Mutating a minibinder against an EthD domain-containing protein

The target was an EthD domain-containing protein from Burkholderiales.

Target sequence: MDISIDRRRLLLASIALGAANGGTPAQAAAPGQSSPIHPDLAVKLIIVGRRRPGTTLAEHRHHIRKVHGELVLQNIAADPANAPRRYVQNAVFDGSFRASVPGTDPFALNRDFVTQIWVPDLQTLGRARQSPFYLQKVKHDEDNFVDQANVVFMPVRERVVAGTPVPGNQRVKLFGFVQRAANAAPEDFRRAWGSTAWTTGGSGPLRHVQNDTLPTPMGPAPLDGIDECWFGDEASAYEFLGRWNAWVNDTLVRPGLAAAGSHFALLAREDVVHAGPQ

Starting binder: SRSALSDEDIDELAEAYAKATAETGDRGMSAEEFSRALREVRDDGSRRALRALRRALASMSRESFSAMLDYLGERGNEELILSIFFLMMNDRD

Here is the predicted structure of the unmutated complex.
């Protein structure tokens, strides 16, 4: 009787949270195993930016989607070897930012977009950004909608934590940004950052991906990890944001692994402009 | 934490650049100029040297640029490929 009642309560709670989130909660990957990454999608560039000063949000939303997005699709058609294999725009509708001094930290200011570009390797990323179509058309158009003084580019490696690709477009996403503490060992940070079992189950996201920033000797990374989570609605995303902040504080900040006050989150709607291979 | 480019890293980048541009004749810098500019960026934060490096990289033919990246990749120098990317992506001038 007690065992039967407990299983029924767990089942009902899972169903209720799944229904509220508009789908089935993500299932964790098997321990010690991650989902295979398509070879064309092995490297990702994450671009976090603000709209060009002097433009309205509506003007920005129109330009990035209808003008810039079309130029990227033309680039893919004209020069597929040197173009994104997948291209996703995320329109930020809410979020936080750092309490640092504006002008000294680009994340002391709000963000309006998160753009994601996938390529097979770092060489392709470099070639794509120097290709004729990109330089002549795509790069020029960035001046029309981007606050270039405050845009941040982060090459990353994507790692699927839980769930499968979420069908449909315009899904609500949370991007959670974390920076390793200067005196924390990178391995200790990565181990704690990867401790994601807390996110699975009934109230978790539909899909969870972690993006690990790639190191460079040319300067400090502004961020070390980016959580990416999908939800069925905004209410579920806001509830999870509270849990995400608590987890970051308890697991990363309090142990001295993440820089205090450096983490923040953005809520966005996903626009899959070019899906590419599955 | 990340370390700055070593002198060996700088020599490797300059060698990759020199090898890639030798066949085209479209070199914007000598290998010595390239390595000196990298040292000025590393040691002094020189924006002038940074702009010169960006110009030299941008003037390479697609074939030469690809060859430079392939040279570094074949030698396992992923961080140096990222350094090229960093040089070219963060142009604010």
């Amino acid at each position: 009787m007690d065992i039967s009642i407990d299983r029924r309560r767990l089942l009902l709670a899972s169903i209720a949270l799944g229904a509220a989130n508009g789908g089935t909660p993500a299932q964790a990957a098997a321990p010690g195993q991650s989902s295979p990454i398509h070879p064309d999608l092995a490297v990702k560039l994450i671009i976090v930016g603000r709209r060009r000063p002097g433009t309205t949000l509506a003007e920005h939303r129109h330009h990035i989607r209808k003008v810039h997005g079309e130029l990227v699709l033309q680039n893919i058609a004209a020069d597929p070897a040197n173009a994104p294999r997948r291209y996703v725009q995320n329109a930020v509708f809410d979020g936080s930012f750092r309490a640092s001094v504006p002008g000294t930290d680009p994340f002391a200011l709000n963000r309006d977009f998160v753009t994601q570009i996938w390529v097979p390797d770092l060489q392709t990323l470099g070639r794509a950004r120097q290709s004729p179509f990109y330089l002549q058309k795509v790069k020029h158009d960035e001046d029309n909608f981007v606050d270039q003084a405050n845009v941040v580019f982060m090459p990353v490696r994507e790692r699927v934590v839980a769930g499968t690709p979420v069908p449909g477009n315009q899904r609500v996403k949370l991007f959670g940004f974390v920076q390793r503490a200067a005196n924390a060992a990178p391995e200790d940070f990565r181990r704690a950052w990867g401790s994601t079992a807390w996110t699975t189950g009934g109230s978790g996201p539909l899909r969870h991906v972690q993006n690990d920033t790639l190191p460079t000797p040319m300067g400090p990374a502004p961020l070390d990890g980016i959580d990416e989570c999908w939800f069925g609605d905004e209410a579920s995303a806001y509830e999870f944001l509270g849990r995400w902040n608590a987890w970051v504080n308890d697991t990363l900040v309090r142990p001295g692994l993440a820089a205090a006050g450096s983490h923040f989150a953005l809520l966005a709607r996903e626009d899959v402009v070019h899906a590419g291979p599955q | 934490s990340r370390s700055a480019l070593s002198d060996e890293d700088i020599d490797e980048l300059a060698e990759a650049y020199a090898k890639a541009t030798a066949e085209t004749g479209d070199r914007g810098m000598s290998a010595e100029e390239f390595s000196r500019a990298l040292r000025e960026v590393r040691d002094d934060g020189s924006r002038r040297a940074l702009r010169a490096l960006r110009r030299a990289l941008a003037s390479m033919s697609r074939e030469s640029f690809s060859a430079m990246l392939d040279y570094l990749g074949e030698r396992g120098n992923e961080e140096l490929i990222l350094s090229i990317f960093f040089l070219m992506m963060n142009d604010r001038d």

All structures and outcomes here were predicted by computation, and none was checked by experiment.

1. The first mutant combined S1D, S66E, E79F and L82Y, and was computed to be unfavorable. In binder helix 4, Glu66 lost the serine's hydrogen bond to target Arg127. In helix 5, both new rings reached target Pro215 and Pro217, but Tyr82 gave up the leucine's contact with target Leu122. Either loss may have mattered, and the starting design stayed.

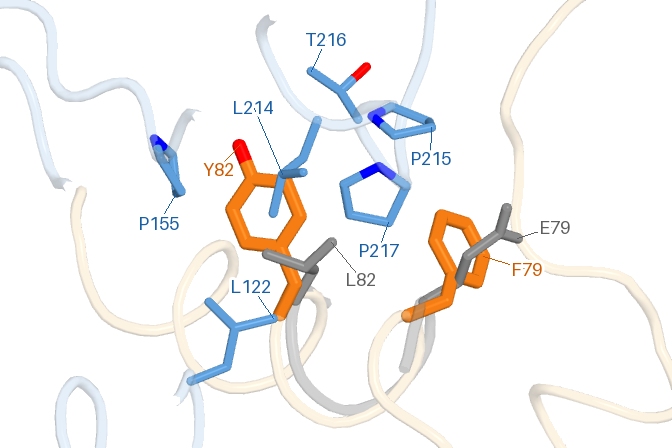
L82Y and E79F near target Leu122, Pro215 and Pro217, with old side chains gray, new ones orange and target residues blue. Throughout, dashed lines are the polar contacts of just the one model drawn; the description keeps to bonds found in a majority of the models.

2. F65N, in helix 4, was computed to be unfavorable. The phenylalanine had lain against Gly126, Arg127 and Gln130 on a target helix, whereas asparagine only grazed Gln130. Binder Ser66 also lost its hydrogen bond. Glycine leaves a helix surface open, and a broad ring probably covered it better than a small amide.

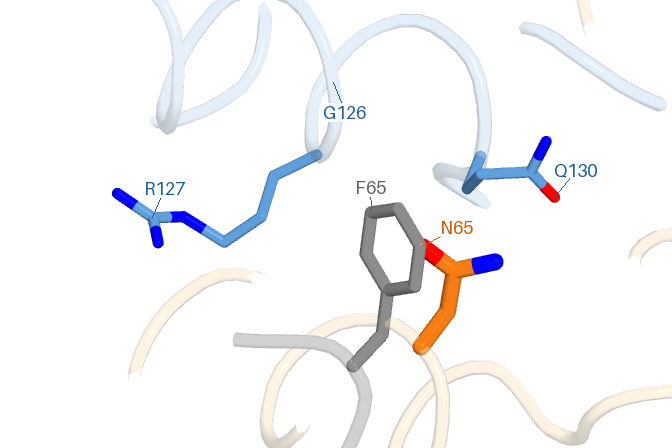
F65N beside target Gly126, Arg127 and Gln130.

3. Reversing a loop charge with R27E was computed to be neutral. Neither side chain made lasting contact with the target, which likely explained the indifference. The mutation was not kept.

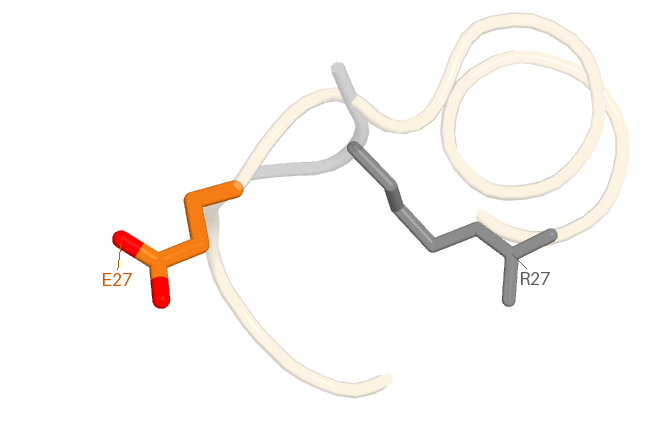
R27E, with no target residue near enough to show.

4. For F86W, in helix 5, the computed result was essentially unchanged. Tryptophan stayed against target Met218 and added Thr216, while binder Ser66 lost its packing against target Arg127. The larger ring brought no net gain, so Phe86 remained.

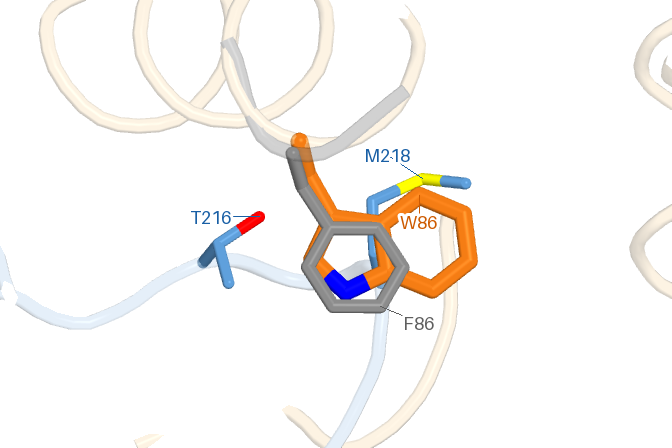
F86W with target Thr216 and Met218.

5. Together, L5Y, L69I, E78G and I81E were computed to be strongly unfavorable. The mutant could not be placed reliably, so its contacts were unknown. Previously, binder Leu5 had touched target Pro217 and Met218, Leu69 and Ile81 had lain along the target helix around Gln123, and Glu78 had paired with target Arg157. Removing that salt bridge and putting charge into a packed position were plausible causes.

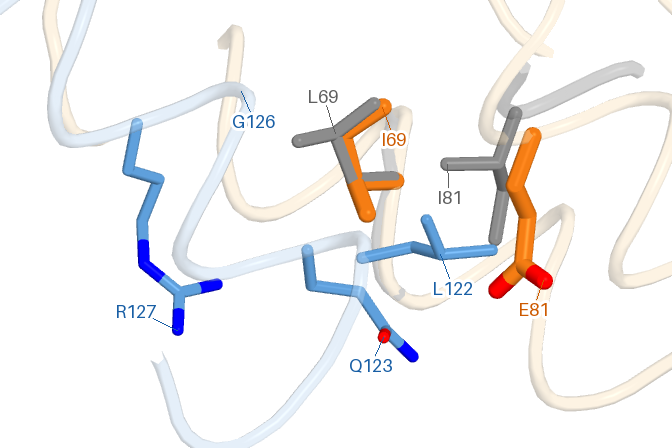
L69I and I81E laid onto the earlier pose, near target Leu122, Gln123 and Gly126.

6. A mutant carrying S3W, D70L, E79W and M89F was computed to be highly unfavorable, and no trustworthy binding arrangement emerged. The binder's Ser3 and Glu79 had been beside target Pro217, Asp70 had brushed target Arg127, and Met89 had rested on target Arg129 and Phe153. The added bulk may not have fitted, but no single mutation could be blamed.

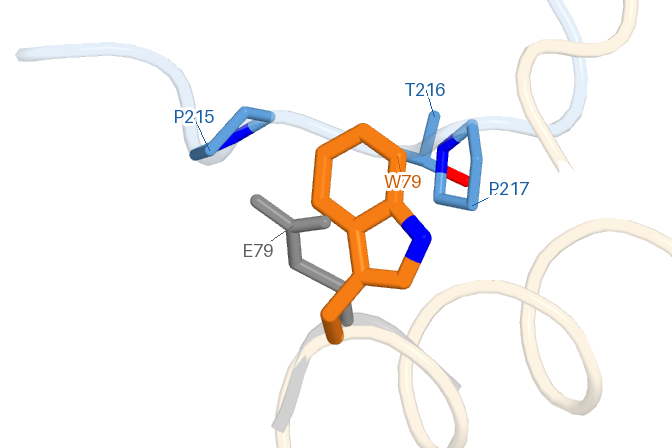
E79W laid onto the earlier pose, beside target Pro215, Thr216 and Pro217.

7. On its own, S66Q was computed to be unfavorable. Like glutamate earlier, glutamine touched target Arg127 without the serine's hydrogen bond, suggesting that a long side chain suited this spot on helix 4 poorly. Binder Phe85 also traded target Leu45 for Gly126.

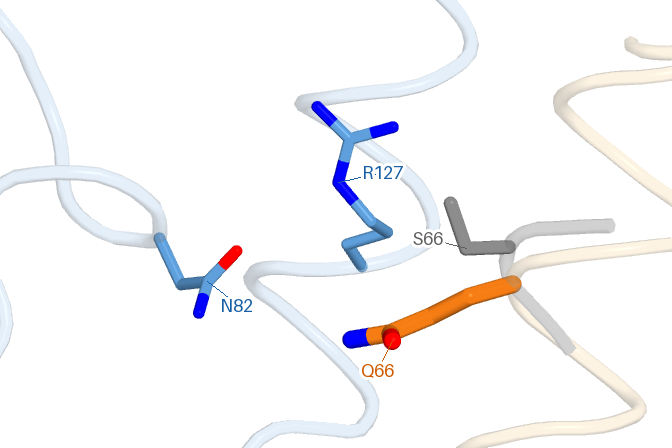
S66Q near target Asn82 and Arg127.

8. M88Q, at the end of helix 5, was computed to be favorable and gave the best design so far. Methionine had simply leaned on target Gln130, while glutamine formed a hydrogen bond to the backbone of target Gly126. New hydrogen bonds also joined the binder's Leu57 backbone to target Gln130 and binder Ser83 to target Thr216. An amide of similar length seemed better matched to this polar patch.

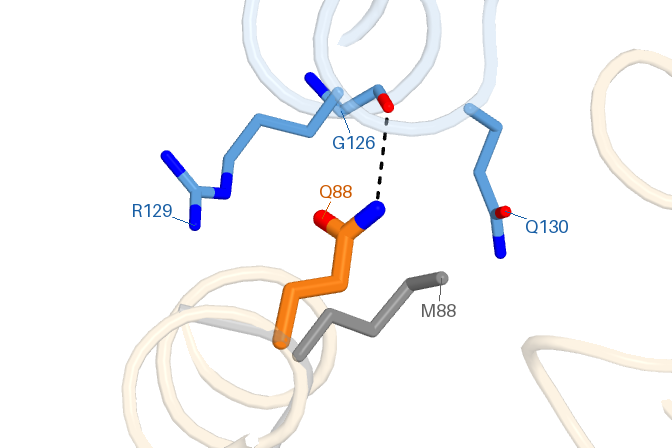
M88Q with target Gly126, Arg129 and Gln130.

9. A4G, in the binder's N-terminal loop, was computed to make little difference and was not carried forward. Both residues made a backbone-to-backbone hydrogen bond with target Pro217, an interaction that needs no side chain.

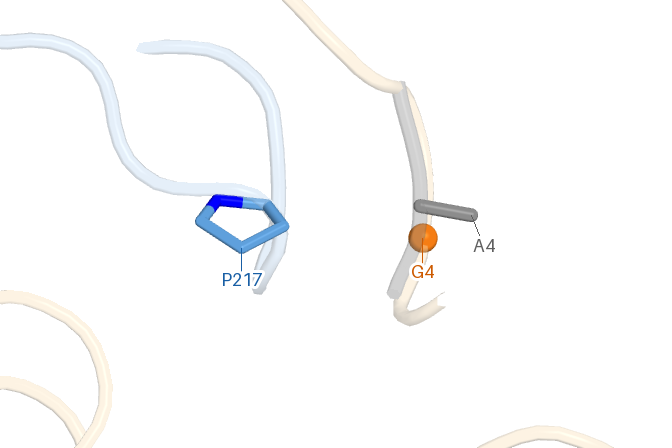
A4G next to target Pro217.

10. The combination of R62S, F65Y, L69F and L82A was computed to be very unfavorable. Binder Tyr65 and Phe69 kept their predecessors' partners, but Ser62 lost target Pro132, and Ala82 largely vacated the patch formed by target Leu122, Pro155 and Leu214. The binder shifted and lost hydrogen bonds to target Arg127 and Gln130. Uncovering that hydrophobic patch probably contributed, although its effect was not isolated.

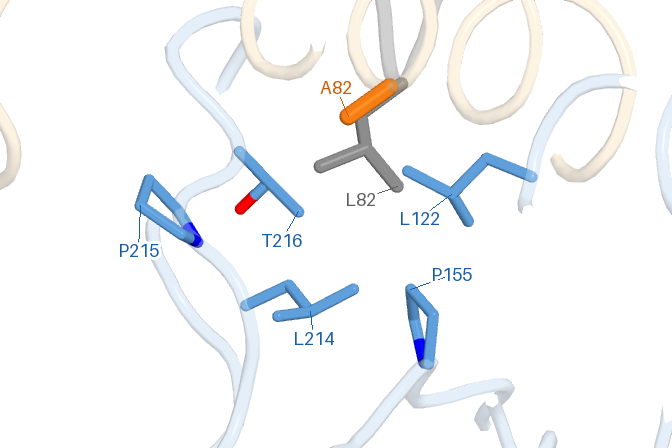
L82A facing target Leu122, Pro155 and Leu214.

11. In the binder's C-terminal loop, D91P was computed to be unfavorable. Aspartate had formed a salt bridge with target Lys139, whereas proline only skimmed target Gln148 and Ala149. The binder's neighboring Arg92 lost packing too, so both the missing charge and a stiffer backbone may have hurt.

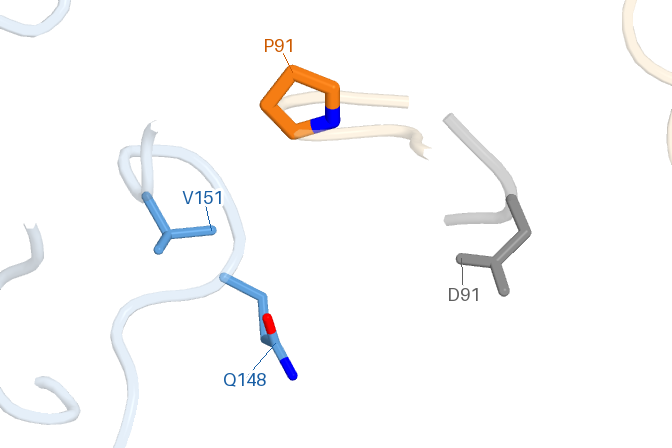
D91P near target Gln148 and Val151, with the old binder laid onto the new pose.

12. The helix 5 mutation E78K was computed to be unfavorable. Lysine still lay against target Leu122, but the salt bridge to target Arg157 was gone, as was one between binder Arg92 and target Asp143. With its packing preserved, position 78 appeared to need the negative charge.

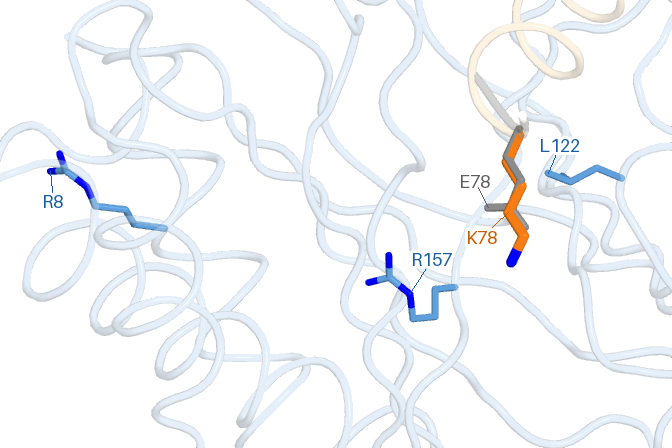
E78K with target Arg8, Leu122 and Arg157.

13. D70E, in helix 4, was computed to be strongly unfavorable. The side chain grew by one carbon and kept its salt bridge to target Arg127, so its own contacts did not explain the large drop. Binder Leu57 and Ser66 lost their hydrogen bonds to the target, perhaps reflecting a small rearrangement.

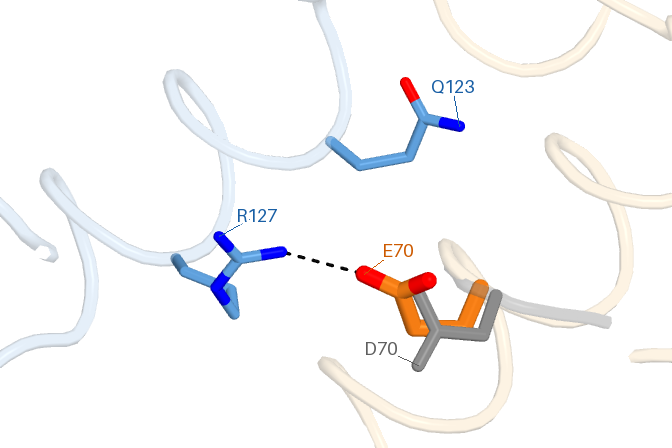
D70E beside target Gln123 and Arg127.

14. With R62F, also in helix 4, the computed outcome was favorable. Arginine had packed only against target Pro132, but the ring nestled among target Asn82, Arg127, Gln130, Ser131 and Pro132. Polar residues offer carbon surfaces too, and covering them apparently outweighed the loss of binder Ser66's hydrogen bond. Phe62 joined Gln88 in the best design so far.

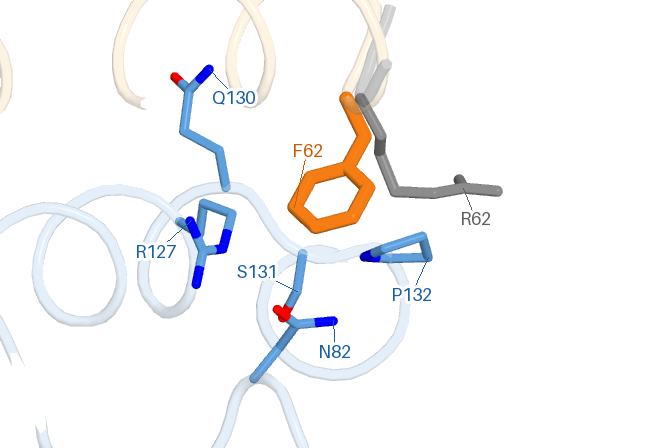
R62F among target Asn82, Arg127, Gln130, Ser131 and Pro132.

15. Introducing A4Y, F65S, D70S and E78W was computed to be severely unfavorable, leaving no dependable model of the complex. Binder Ala4 had made only slight contact, but the other mutations removed the ring over target Gly126 and the acids paired with target Arg127 and Arg157. That fitted the earlier setbacks at binder positions 65 and 78, without showing which loss mattered most.

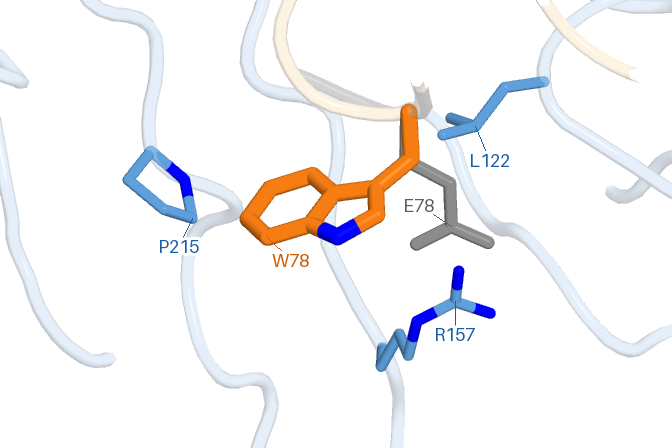
E78W laid onto the earlier pose, near target Leu122, Arg157 and Pro215.

16. R2I, L50M, S66G and F85I were jointly computed to be favorable, and all were kept. Binder Ile2 stayed peripheral, while Met50 gave helix 3 a new contact with target Met218. Binder Gly66 hydrogen-bonded to target Arg127 through its backbone, where serine had only packed. In helix 5, Ile85 kept target Leu125 and exchanged Leu45, Arg129 and Pro155 for Leu122 and Gly126. Binder Ala4 and Ser83 also gained backbone hydrogen bonds to the target loop at Pro217 and Thr216. The credit could not be assigned to any one mutation.

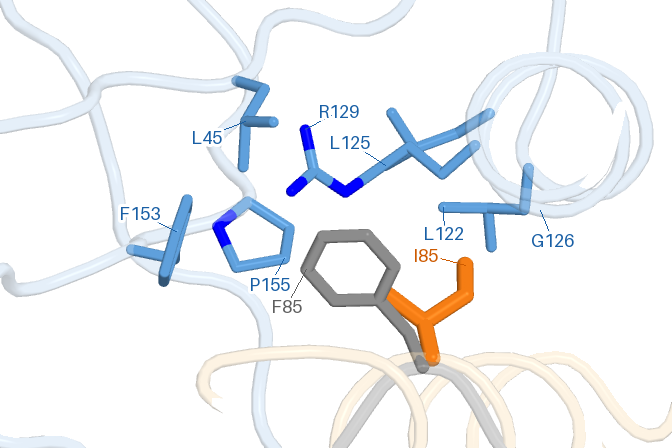
F85I with target Leu45, Leu122, Leu125, Gly126 and Pro155.

The best design overall carried R2I, L50M, R62F, S66G, F85I and M88Q. It was computed to be far more favorable than the start, with a confidently predicted interface.

Final binder: SISALSDEDIDELAEAYAKATAETGDRGMSAEEFSRALREVRDDGSRRAMRALRRALASMSFESFGAMLDYLGERGNEELILSIIFLQMNDRD

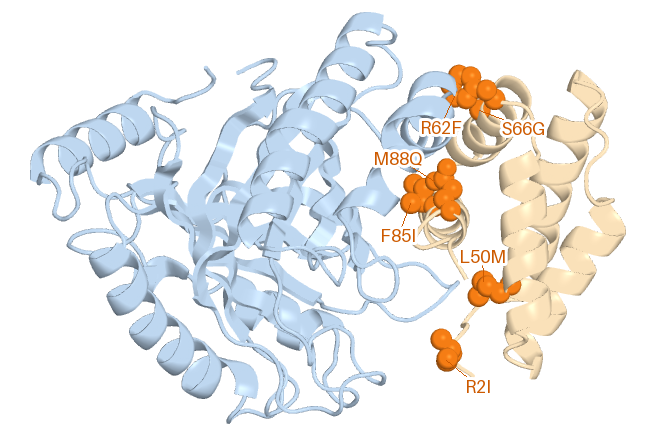
The final complex, with the target pale blue, the binder pale orange and side chains that differ from the start as orange spheres.

Along the target surface from Leu122 to Pro132, the predictions favored phenylalanines at binder positions 62 and 65, a small residue at 66 and a hydrogen-bonding glutamine at 88. Only Phe62 and Gln88 were gains traced to single mutations. Aliphatic side chains at binder positions 69, 81, 82 and 85 covered the area around target Leu122, while binder Leu5, Met50, Phe86 and Leu87 surrounded target Met218.

Around that packing, the predictions favored acids facing the target's positive charges: binder Asp70 with Arg127, Glu78 with Arg157 and Asp91 with Lys139. They argued against lengthening Asp70, reversing the charge at 78, placing proline at 91, or using a small polar residue at 65 or a long one at 66. Replacing Leu82 with something much smaller or larger also looked risky, though that evidence came only from combined mutations.